User: The target is bis(5'-nucleosyl)-tetraphosphatase (symmetrical) from Tissierellia bacterium, possibly one domain of it. How does the starting nanobody sit on it?

Target: MKITDYINDENLQTLKNDIGEKRCSHSLNVMEECKKLANNYGIEEEKAIIAGLYHDCGKFIQRSNAYEFIEQYNLVIKEEFLKNYQLLHPALGYYVGKIKYNIKDEEIINAIYYHTTLRPDPTLLDKIVYIADAIEPSRDYEGVEDLRKLAYIDLDSAVLLSLENTIIDIIKKKKYLGLDSIISRNHLLEKISR

Starting nanobody: DVQLVESGGGSVQAGGSLRLSCAASGRTYSLLTMAWFRQAPGKEREFVVAIFLLGGRTSYADSVKGRFTISVDNAKDTVYLQMNSLKPEDTAVYYCAAALASRTDEEVFLYWGLGTQVTVSS

Predicted starting complex, target first:
Amino acid sequence: MKITDYINDENLQTLKNDIGEKRCSHSLNVMEECKKLANNYGIEEEKAIIAGLYHDCGKFIQRSNAYEFIEQYNLVIKEEFLKNYQLLHPALGYYVGKIKYNIKDEEIINAIYYHTTLRPDPTLLDKIVYIADAIEPSRDYEGVEDLRKLAYIDLDSAVLLSLENTIIDIIKKKKYLGLDSIISRNHLLEKISR
Amino acid sequence: DVQLVESGGGSVQAGGSLRLSCAASGRTYSLLTMAWFRQAPGKEREFVVAIFLLGGRTSYADSVKGRFTISVDNAKDTVYLQMNSLKPEDTAVYYCAAALASRTDEEVFLYWGLGTQVTVSS
Repeated sequence: MKITDYINDENLQTLKNDIGEKRCSHSLNVMEECKKLANNYGIEEEKAIIAGLYHDCGKFIQRSNAYEFIEQYNLVIKEEFLKNYQLLHPALGYYVGKIKYNIKDEEIINAIYYHTTLRPDPTLLDKIVYIADAIEPSRDYEGVEDLRKLAYIDLDSAVLLSLENTIIDIIKKKKYLGLDSIISRNHLLEKISR
Repeated sequence: DVQLVESGGGSVQAGGSLRLSCAASGRTYSLLTMAWFRQAPGKEREFVVAIFLLGGRTSYADSVKGRFTISVDNAKDTVYLQMNSLKPEDTAVYYCAAALASRTDEEVFLYWGLGTQVTVSS
């Protein structure tokens, strides 16, 4: 796997055009955090770097482009995701990553698919991408510093805390709570409890 | 953020008992372990006891097993340390600590109280 096949000026410009400059900057921050976490937990840096950079590739700045992409490639998307853009973009990112960025590694593309809600029994790469998204340097929410420390000490506990923080925030803001977030949280809670 | 406030320290004769309390406030739902550490003058801070809040398992340092009991009141976010059969070597500042992980190595404890003095005289 050559990193320059994925990290080059052409791909970065395409990404910036699709998701906007601010989200592209966030994606670069997540990429760097994924690299650090991969080193800390002993997994292949290249996979973490690629998954981090492209985790939001399905979050089109112009939402009409997302629906045009779905129609163009005749994608079958869960109704829940179609109604909730925060849940749509990870699933769409699976396909955008495969089609626009030629990402063929299933571990990477699944980490993109599950990066918002996770899944039961997530891979180490899934968890790294998920937590990197929550702790990258531009994040400034209450409690982020403690989560940053925890992420490098105990990844499962960091992921559990971040899932719980997200669920609480969604409820407080009276927004739709995706079922997969609850399933992922409960699975991880049971794992940590034994 | 989590704040921990200890109480219940004091002076007691060897063979006596004390009960320490640690009240947690703030984002307490995030806590997975609560523990007591102690530090005698001139010594390193050492682990005494922990309770894992998921499942309720406990872990005791060998030096206190059978004499100390940790318990928790989840309704009050308060942890208790019942210390019986106290010895002069139990004299220390006792610190309440809390962790966001289900582990007892000191690095996982991100929240610490200011400590409460326990003095055991012969």

Expert: It lies against a mostly helical patch. All structures and binding outcomes here are computed, not measured. Numbering is sequential along each chain, with no antibody scheme.

In CDR1, Arg27 hydrogen-bonds to the target's Glu142 backbone and Asn165, while binder Tyr29 bonds to target Asn165 and rests on Ile168. CDR2's Leu54 covers target Leu189 and Ser193. In CDR3, Leu100 meets target Leu150, Ala101 and Arg103 engage target Asp154, and Leu110 and Tyr111 lean on target Asp146.

User: What does p.Tyr29Phe in the nanobody do?

Expert: It is predicted to impair binding severely. Phenylalanine keeps the ring but lacks the hydroxyl, and the variant cannot be placed reliably on the target. This suggests that the hydrogen bond to target Asn165 helps anchor CDR1.

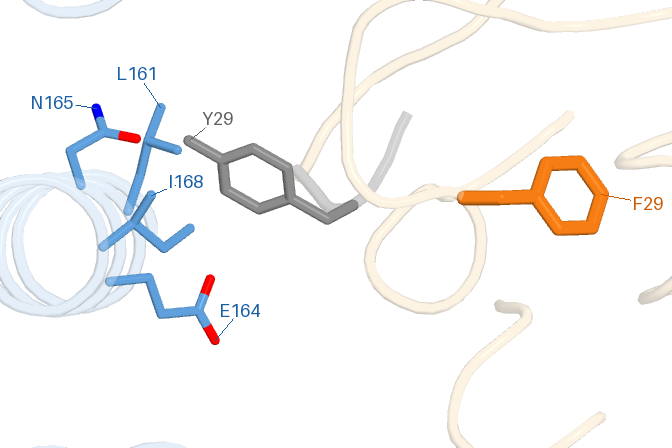
Binder p.Tyr29Phe, overlaid on the earlier pose, with the old side chain gray, the new one orange, and target Leu161, Glu164, Asn165 and Ile168 blue. Each close-up shows one of several predicted models, with close polar atoms joined by dashes; the text counts only contacts that most of the models share.

User: And p.Gly55Asn in CDR2?

Expert: This variant is a better predicted binder and becomes the incumbent, the design that further substitutions build on. Glycine has no lasting contact, whereas asparagine hydrogen-bonds to the backbone of target Ser193, plausibly fastening this edge of the interface.

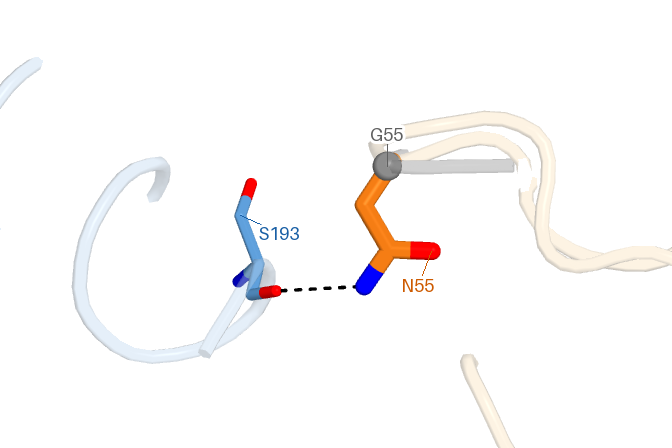
Binder p.Gly55Asn with target Ser193.

User: What about p.Arg27Ala with p.Ser102Leu?

Expert: Together they are predicted to impair binding. In CDR3, leucine settles on target Ile192, which serine only grazes. However, alanine gives up the bond to the target's Glu142 backbone, and binder Leu54 slips off target Ile192 and Ser193. Either substitution could be responsible.

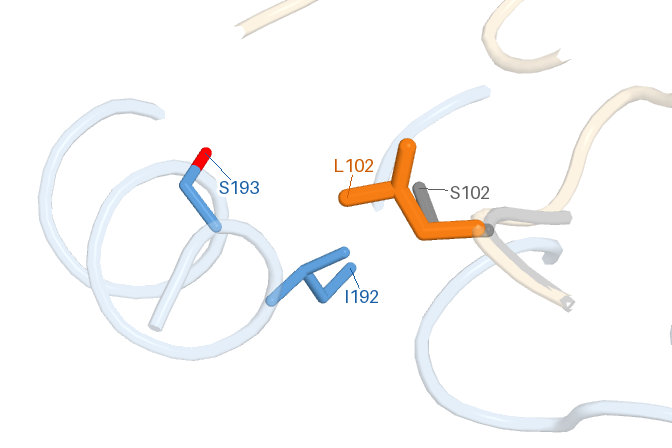
Binder p.Ser102Leu with target Ile192 and Ser193.

User: How do p.Arg27Asn and p.Ala101Asn fare together?

Expert: They make a much poorer predicted binder. The incumbent's Arg27 reaches target Glu142 and its Ala101 sits against target Asp154, but the variant has no dependable pose. Lost reach or crowding could explain this, and the two cannot be separated.

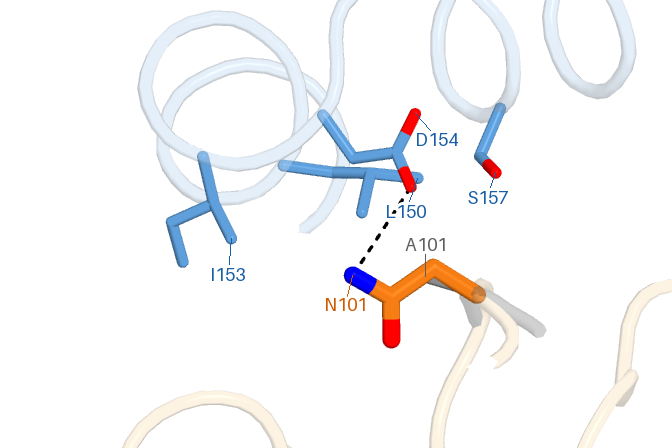
Binder p.Ala101Asn with target Leu150, Ile153, Asp154 and Ser157.

User: What happens with p.Leu100Tyr?

Expert: It is predicted to improve binding and joins the incumbent. This CDR3 position shifts its contact from target Leu150 to Leu161, and binder Ser30 gains a hydrogen bond to target Glu164. The longer aromatic side chain may seat the loops more favorably.

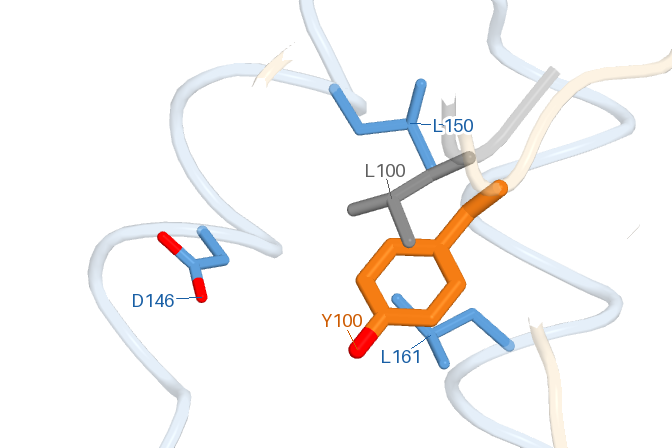
Binder p.Leu100Tyr with target Asp146, Leu150 and Leu161.

User: And p.Leu32Trp in CDR1?

Expert: The result is a far poorer predicted binder. Leucine only brushes target Leu160 and Ile192, while tryptophan presses on both and on Leu189. Elsewhere, binder Tyr111 stops resting on target Asp146. Perhaps the bulky ring wins its local contacts by tilting the rest of the interface.

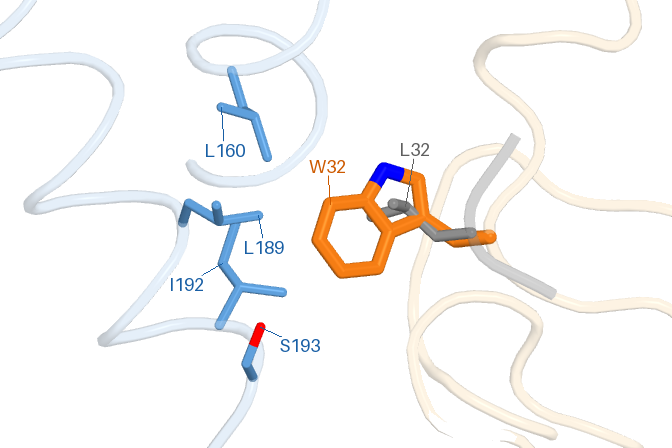
Binder p.Leu32Trp with target Leu160, Leu189, Ile192 and Ser193.

User: What does p.Met34Leu do?

Expert: Predicted binding is essentially unchanged, so the incumbent stays. Neither hydrophobic side chain at this CDR1 position keeps contact with the target.

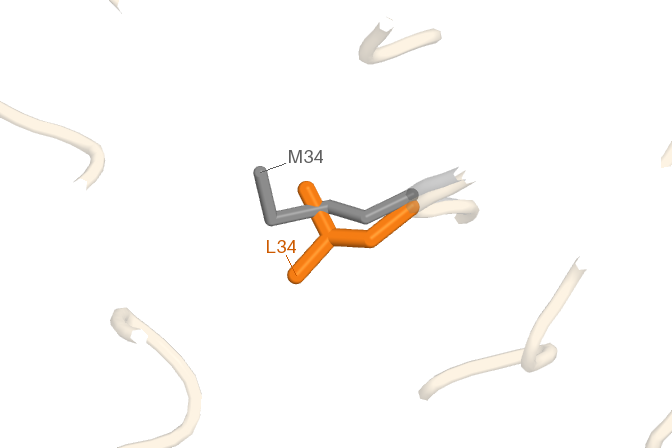
Binder p.Met34Leu, with no target residue near enough to draw.

User: How about p.Tyr111Phe?

Expert: It is a comparable predicted binder and is not kept. The CDR3 ring still lies on target Asp146 but loses its hydrogen bond there. This hydroxyl seems dispensable, unlike that of binder Tyr29, perhaps because water can satisfy the aspartate instead.

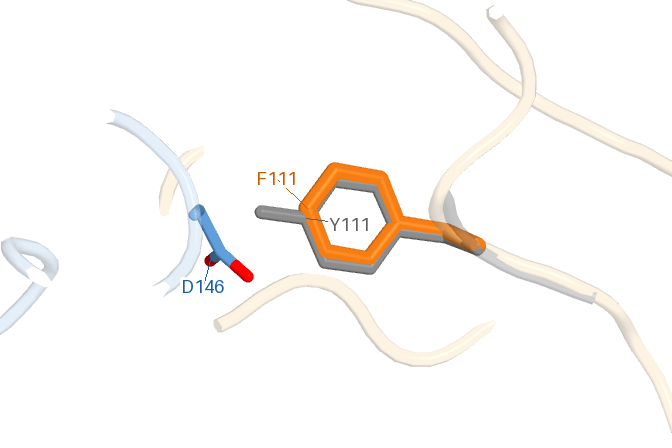
Binder p.Tyr111Phe with target Asp146.

User: And p.Tyr100Ile?

Expert: That is predicted to impair binding sharply. Isoleucine leaves target Leu161 for Leu150, and the bond from binder Ser30 to target Glu164 disappears. The pattern resembles that of the original leucine, suggesting that hydrophobicity without tyrosine's reach or shape is insufficient.

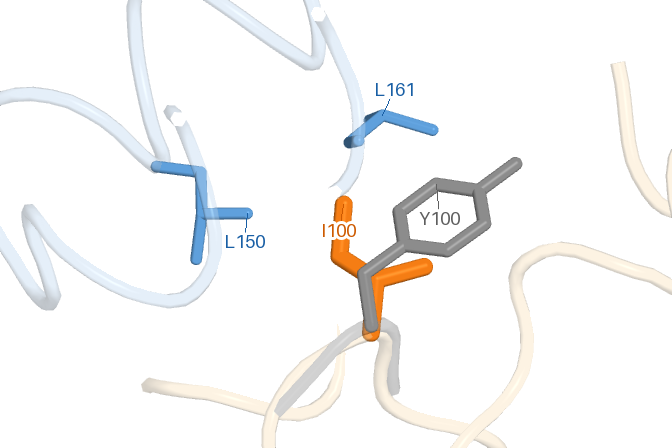
Binder p.Tyr100Ile with target Leu150 and Leu161.

User: What if p.Leu54Asn accompanies p.Tyr111Phe?

Expert: Predicted binding holds about level, and neither is carried forward. Binder Asn54 trades leucine's packing against target Leu189, Ile192 and Ser193 for a hydrogen bond to that serine, while binder Asn55 loses its own. Binder Phe111 again touches target Asp146 without bonding. The new polar contact may offset some of these losses.

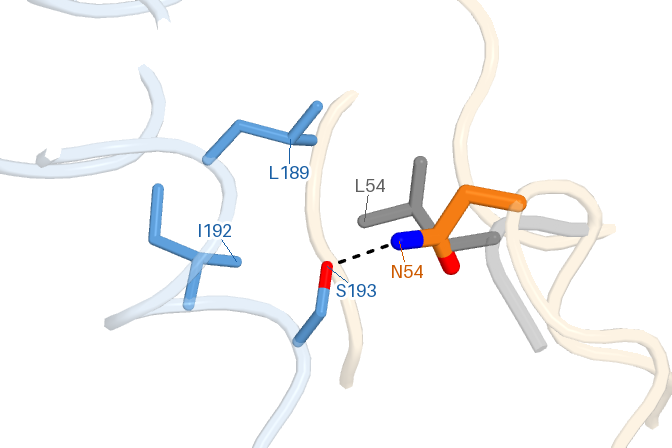
Binder p.Leu54Asn with target Leu189, Ile192 and Ser193.

User: What about p.Thr28Ile in CDR1?

Expert: It makes little difference to predicted binding, and the incumbent stands. Neither residue engages the target consistently. Neighboring binder Arg27 gains a salt bridge to target Asp146, with no evident benefit.

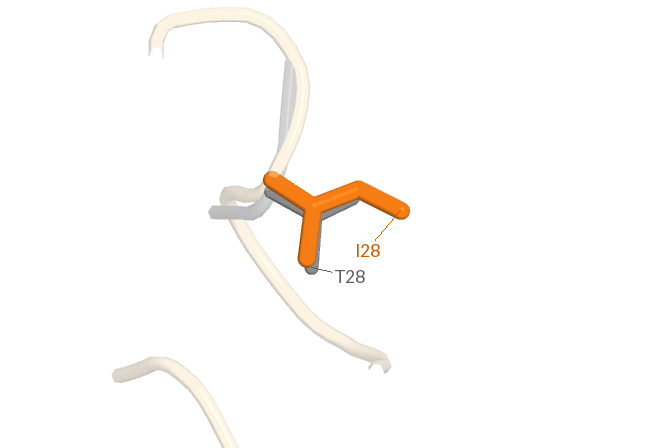
Binder p.Thr28Ile, with no target residue within drawing range.

User: And p.Tyr29Ile with p.Leu54Ile?

Expert: This pair is predicted to impair binding greatly. Binder Ile29 loses tyrosine's hold on target Asn165 and Ile168, while binder Ile54 keeps target Leu189 and Ile192 but not Ser193. The earlier phenylalanine result makes position 29 the likelier cause, though this variant does not isolate it.

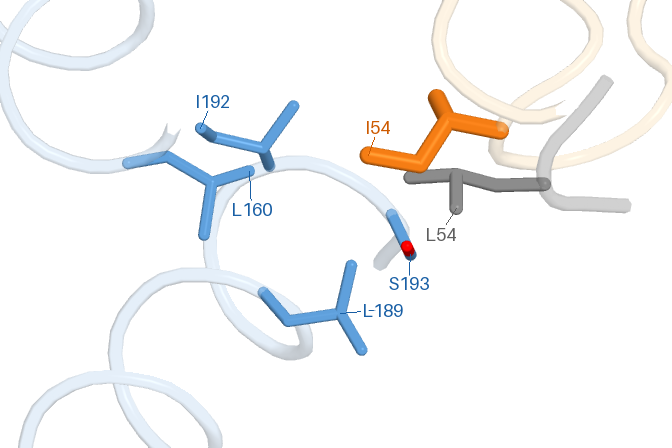
Binder p.Leu54Ile with target Leu160, Leu189, Ile192 and Ser193.

User: How does p.Ser30Asn fare?

Expert: It roughly ties the incumbent in predicted binding and is not adopted. Asparagine preserves CDR1's hydrogen bond to target Glu164 and adds contact with Leu161. Either small polar residue appears to serve.

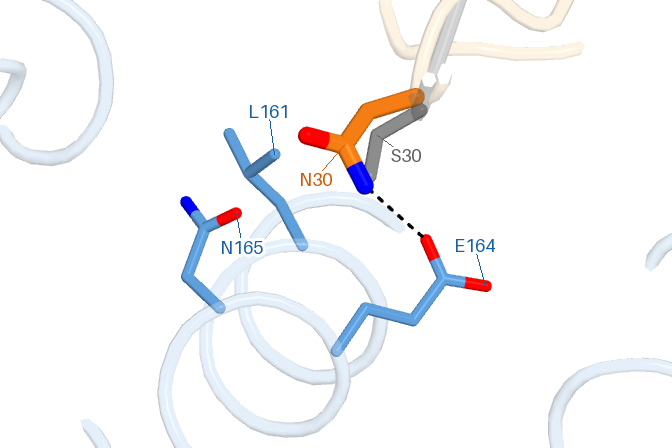
Binder p.Ser30Asn with target Leu161, Glu164 and Asn165.

User: And p.Arg27His?

Expert: Predicted binding is much the same, so arginine remains. In the incumbent it forms a salt bridge with target Glu142, whereas histidine hydrogen-bonds to target Asn165. Arginine's partners vary between models, which suggests that this position accepts alternative polar contacts.

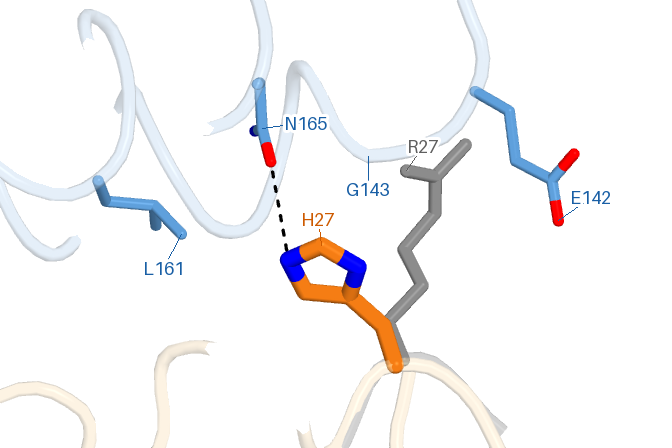
Binder p.Arg27His with target Glu142, Gly143, Leu161 and Asn165.

User: What do p.Thr28Ile and p.Leu110Phe do together?

Expert: They are predicted to improve binding, and both enter the incumbent. Binder position 28 still has no lasting contact. In CDR3, phenylalanine keeps leucine's contacts with target Asp146 and Lys149 and extends over Leu150 and Ile153. Since p.Thr28Ile alone is neutral, the ring's broader hydrophobic coverage probably supplies the gain.

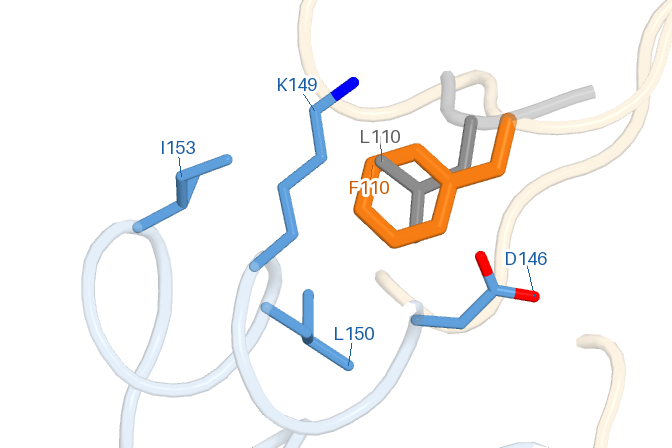
Binder p.Leu110Phe with target Asp146, Lys149, Leu150 and Ile153.

User: What about p.Arg103Tyr?

Expert: It gives a poorer predicted binder. Arginine bonds to the target's Ile153 backbone and forms a salt bridge with Asp154. Tyrosine touches and hydrogen-bonds to that aspartate but offers no opposite charge, a likely cost alongside the lost backbone bond. Binder Glu107 also loses contact with target Ile153.

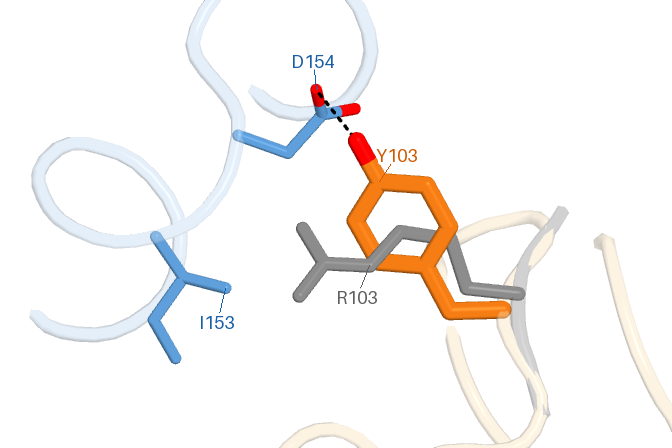
Binder p.Arg103Tyr with target Ile153 and Asp154.

User: And p.Phe110Asp?

Expert: It is predicted to impair binding drastically, and no trustworthy pose emerges. Aspartate removes the ring covering target Leu150 and Ile153 and would put negative charge near target Asp146. Both effects are probably unfavorable.

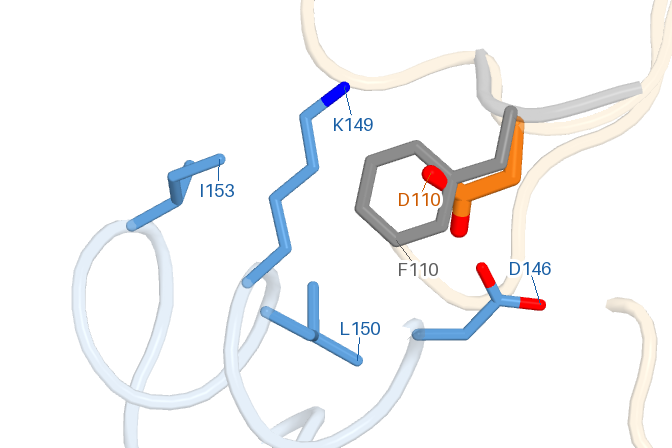
Binder p.Phe110Asp, overlaid on the earlier pose, with target Asp146, Lys149, Leu150 and Ile153.

User: How about p.Ser102Gly with p.Phe110Val?

Expert: This is a much poorer predicted binder. Valine holds none of phenylalanine's contacts, and glycine only skims target Ser157, losing serine's faint touch on Ile192. Binder Phe52 moves against target Ile192 and Ser193 as binder Leu54 leaves that isoleucine. Valine may be too short, but glycine could also loosen CDR3.

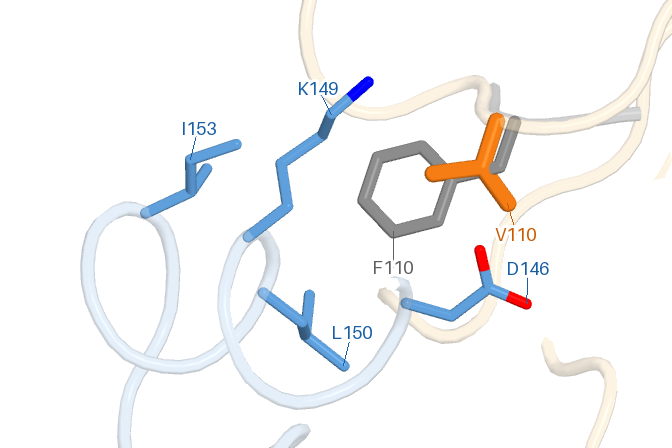
Binder p.Phe110Val with target Asp146, Lys149, Leu150 and Ile153.

User: Which design is best overall?

Expert: It is the incumbent carrying p.Thr28Ile, p.Gly55Asn, p.Leu100Tyr and p.Leu110Phe, a far better predicted binder than the start, with a confidently modelled interface.

Final nanobody: DVQLVESGGGSVQAGGSLRLSCAASGRIYSLLTMAWFRQAPGKEREFVVAIFLLNGRTSYADSVKGRFTISVDNAKDTVYLQMNSLKPEDTAVYYCAAAYASRTDEEVFFYWGLGTQVTVSS

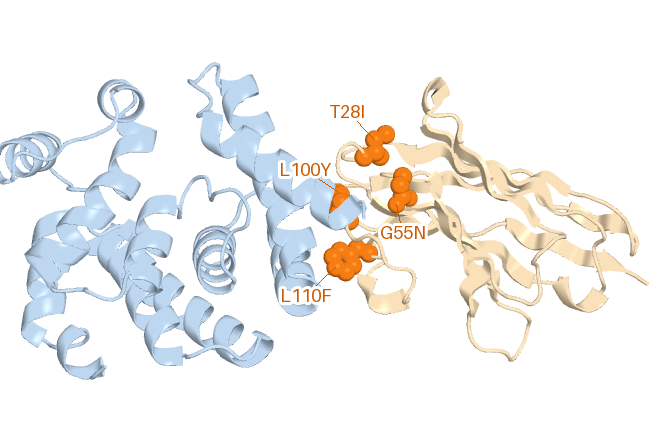
The whole final complex, with the target pale blue, the binder pale orange and side chains that differ from the start as orange spheres.

User: What does this target want from a binder?

Expert: The predictions favor aromatic side chains on its hydrophobic helical surface: binder Tyr100 on target Leu161, and binder Phe110 across target Leu150 and Ile153. They also favor polar anchors around these, with binder Tyr29 keeping its hydroxyl, binder Asn55 reaching the target's Ser193 backbone, and a positive binder Arg103 pairing with target Asp154. A small polar residue at binder position 30 suits target Glu164.

There is some freedom in the binder, since His27, Leu34 and Phe111, the last with or without Asn54, leave predicted binding about level. The predictions argue against isoleucine at 100, an acid at 110 and tryptophan at 32, where extra contact comes with a much poorer outcome. Less certainly, because they appear only in pairs, they also disfavor alanine or asparagine at 27 and valine at 110.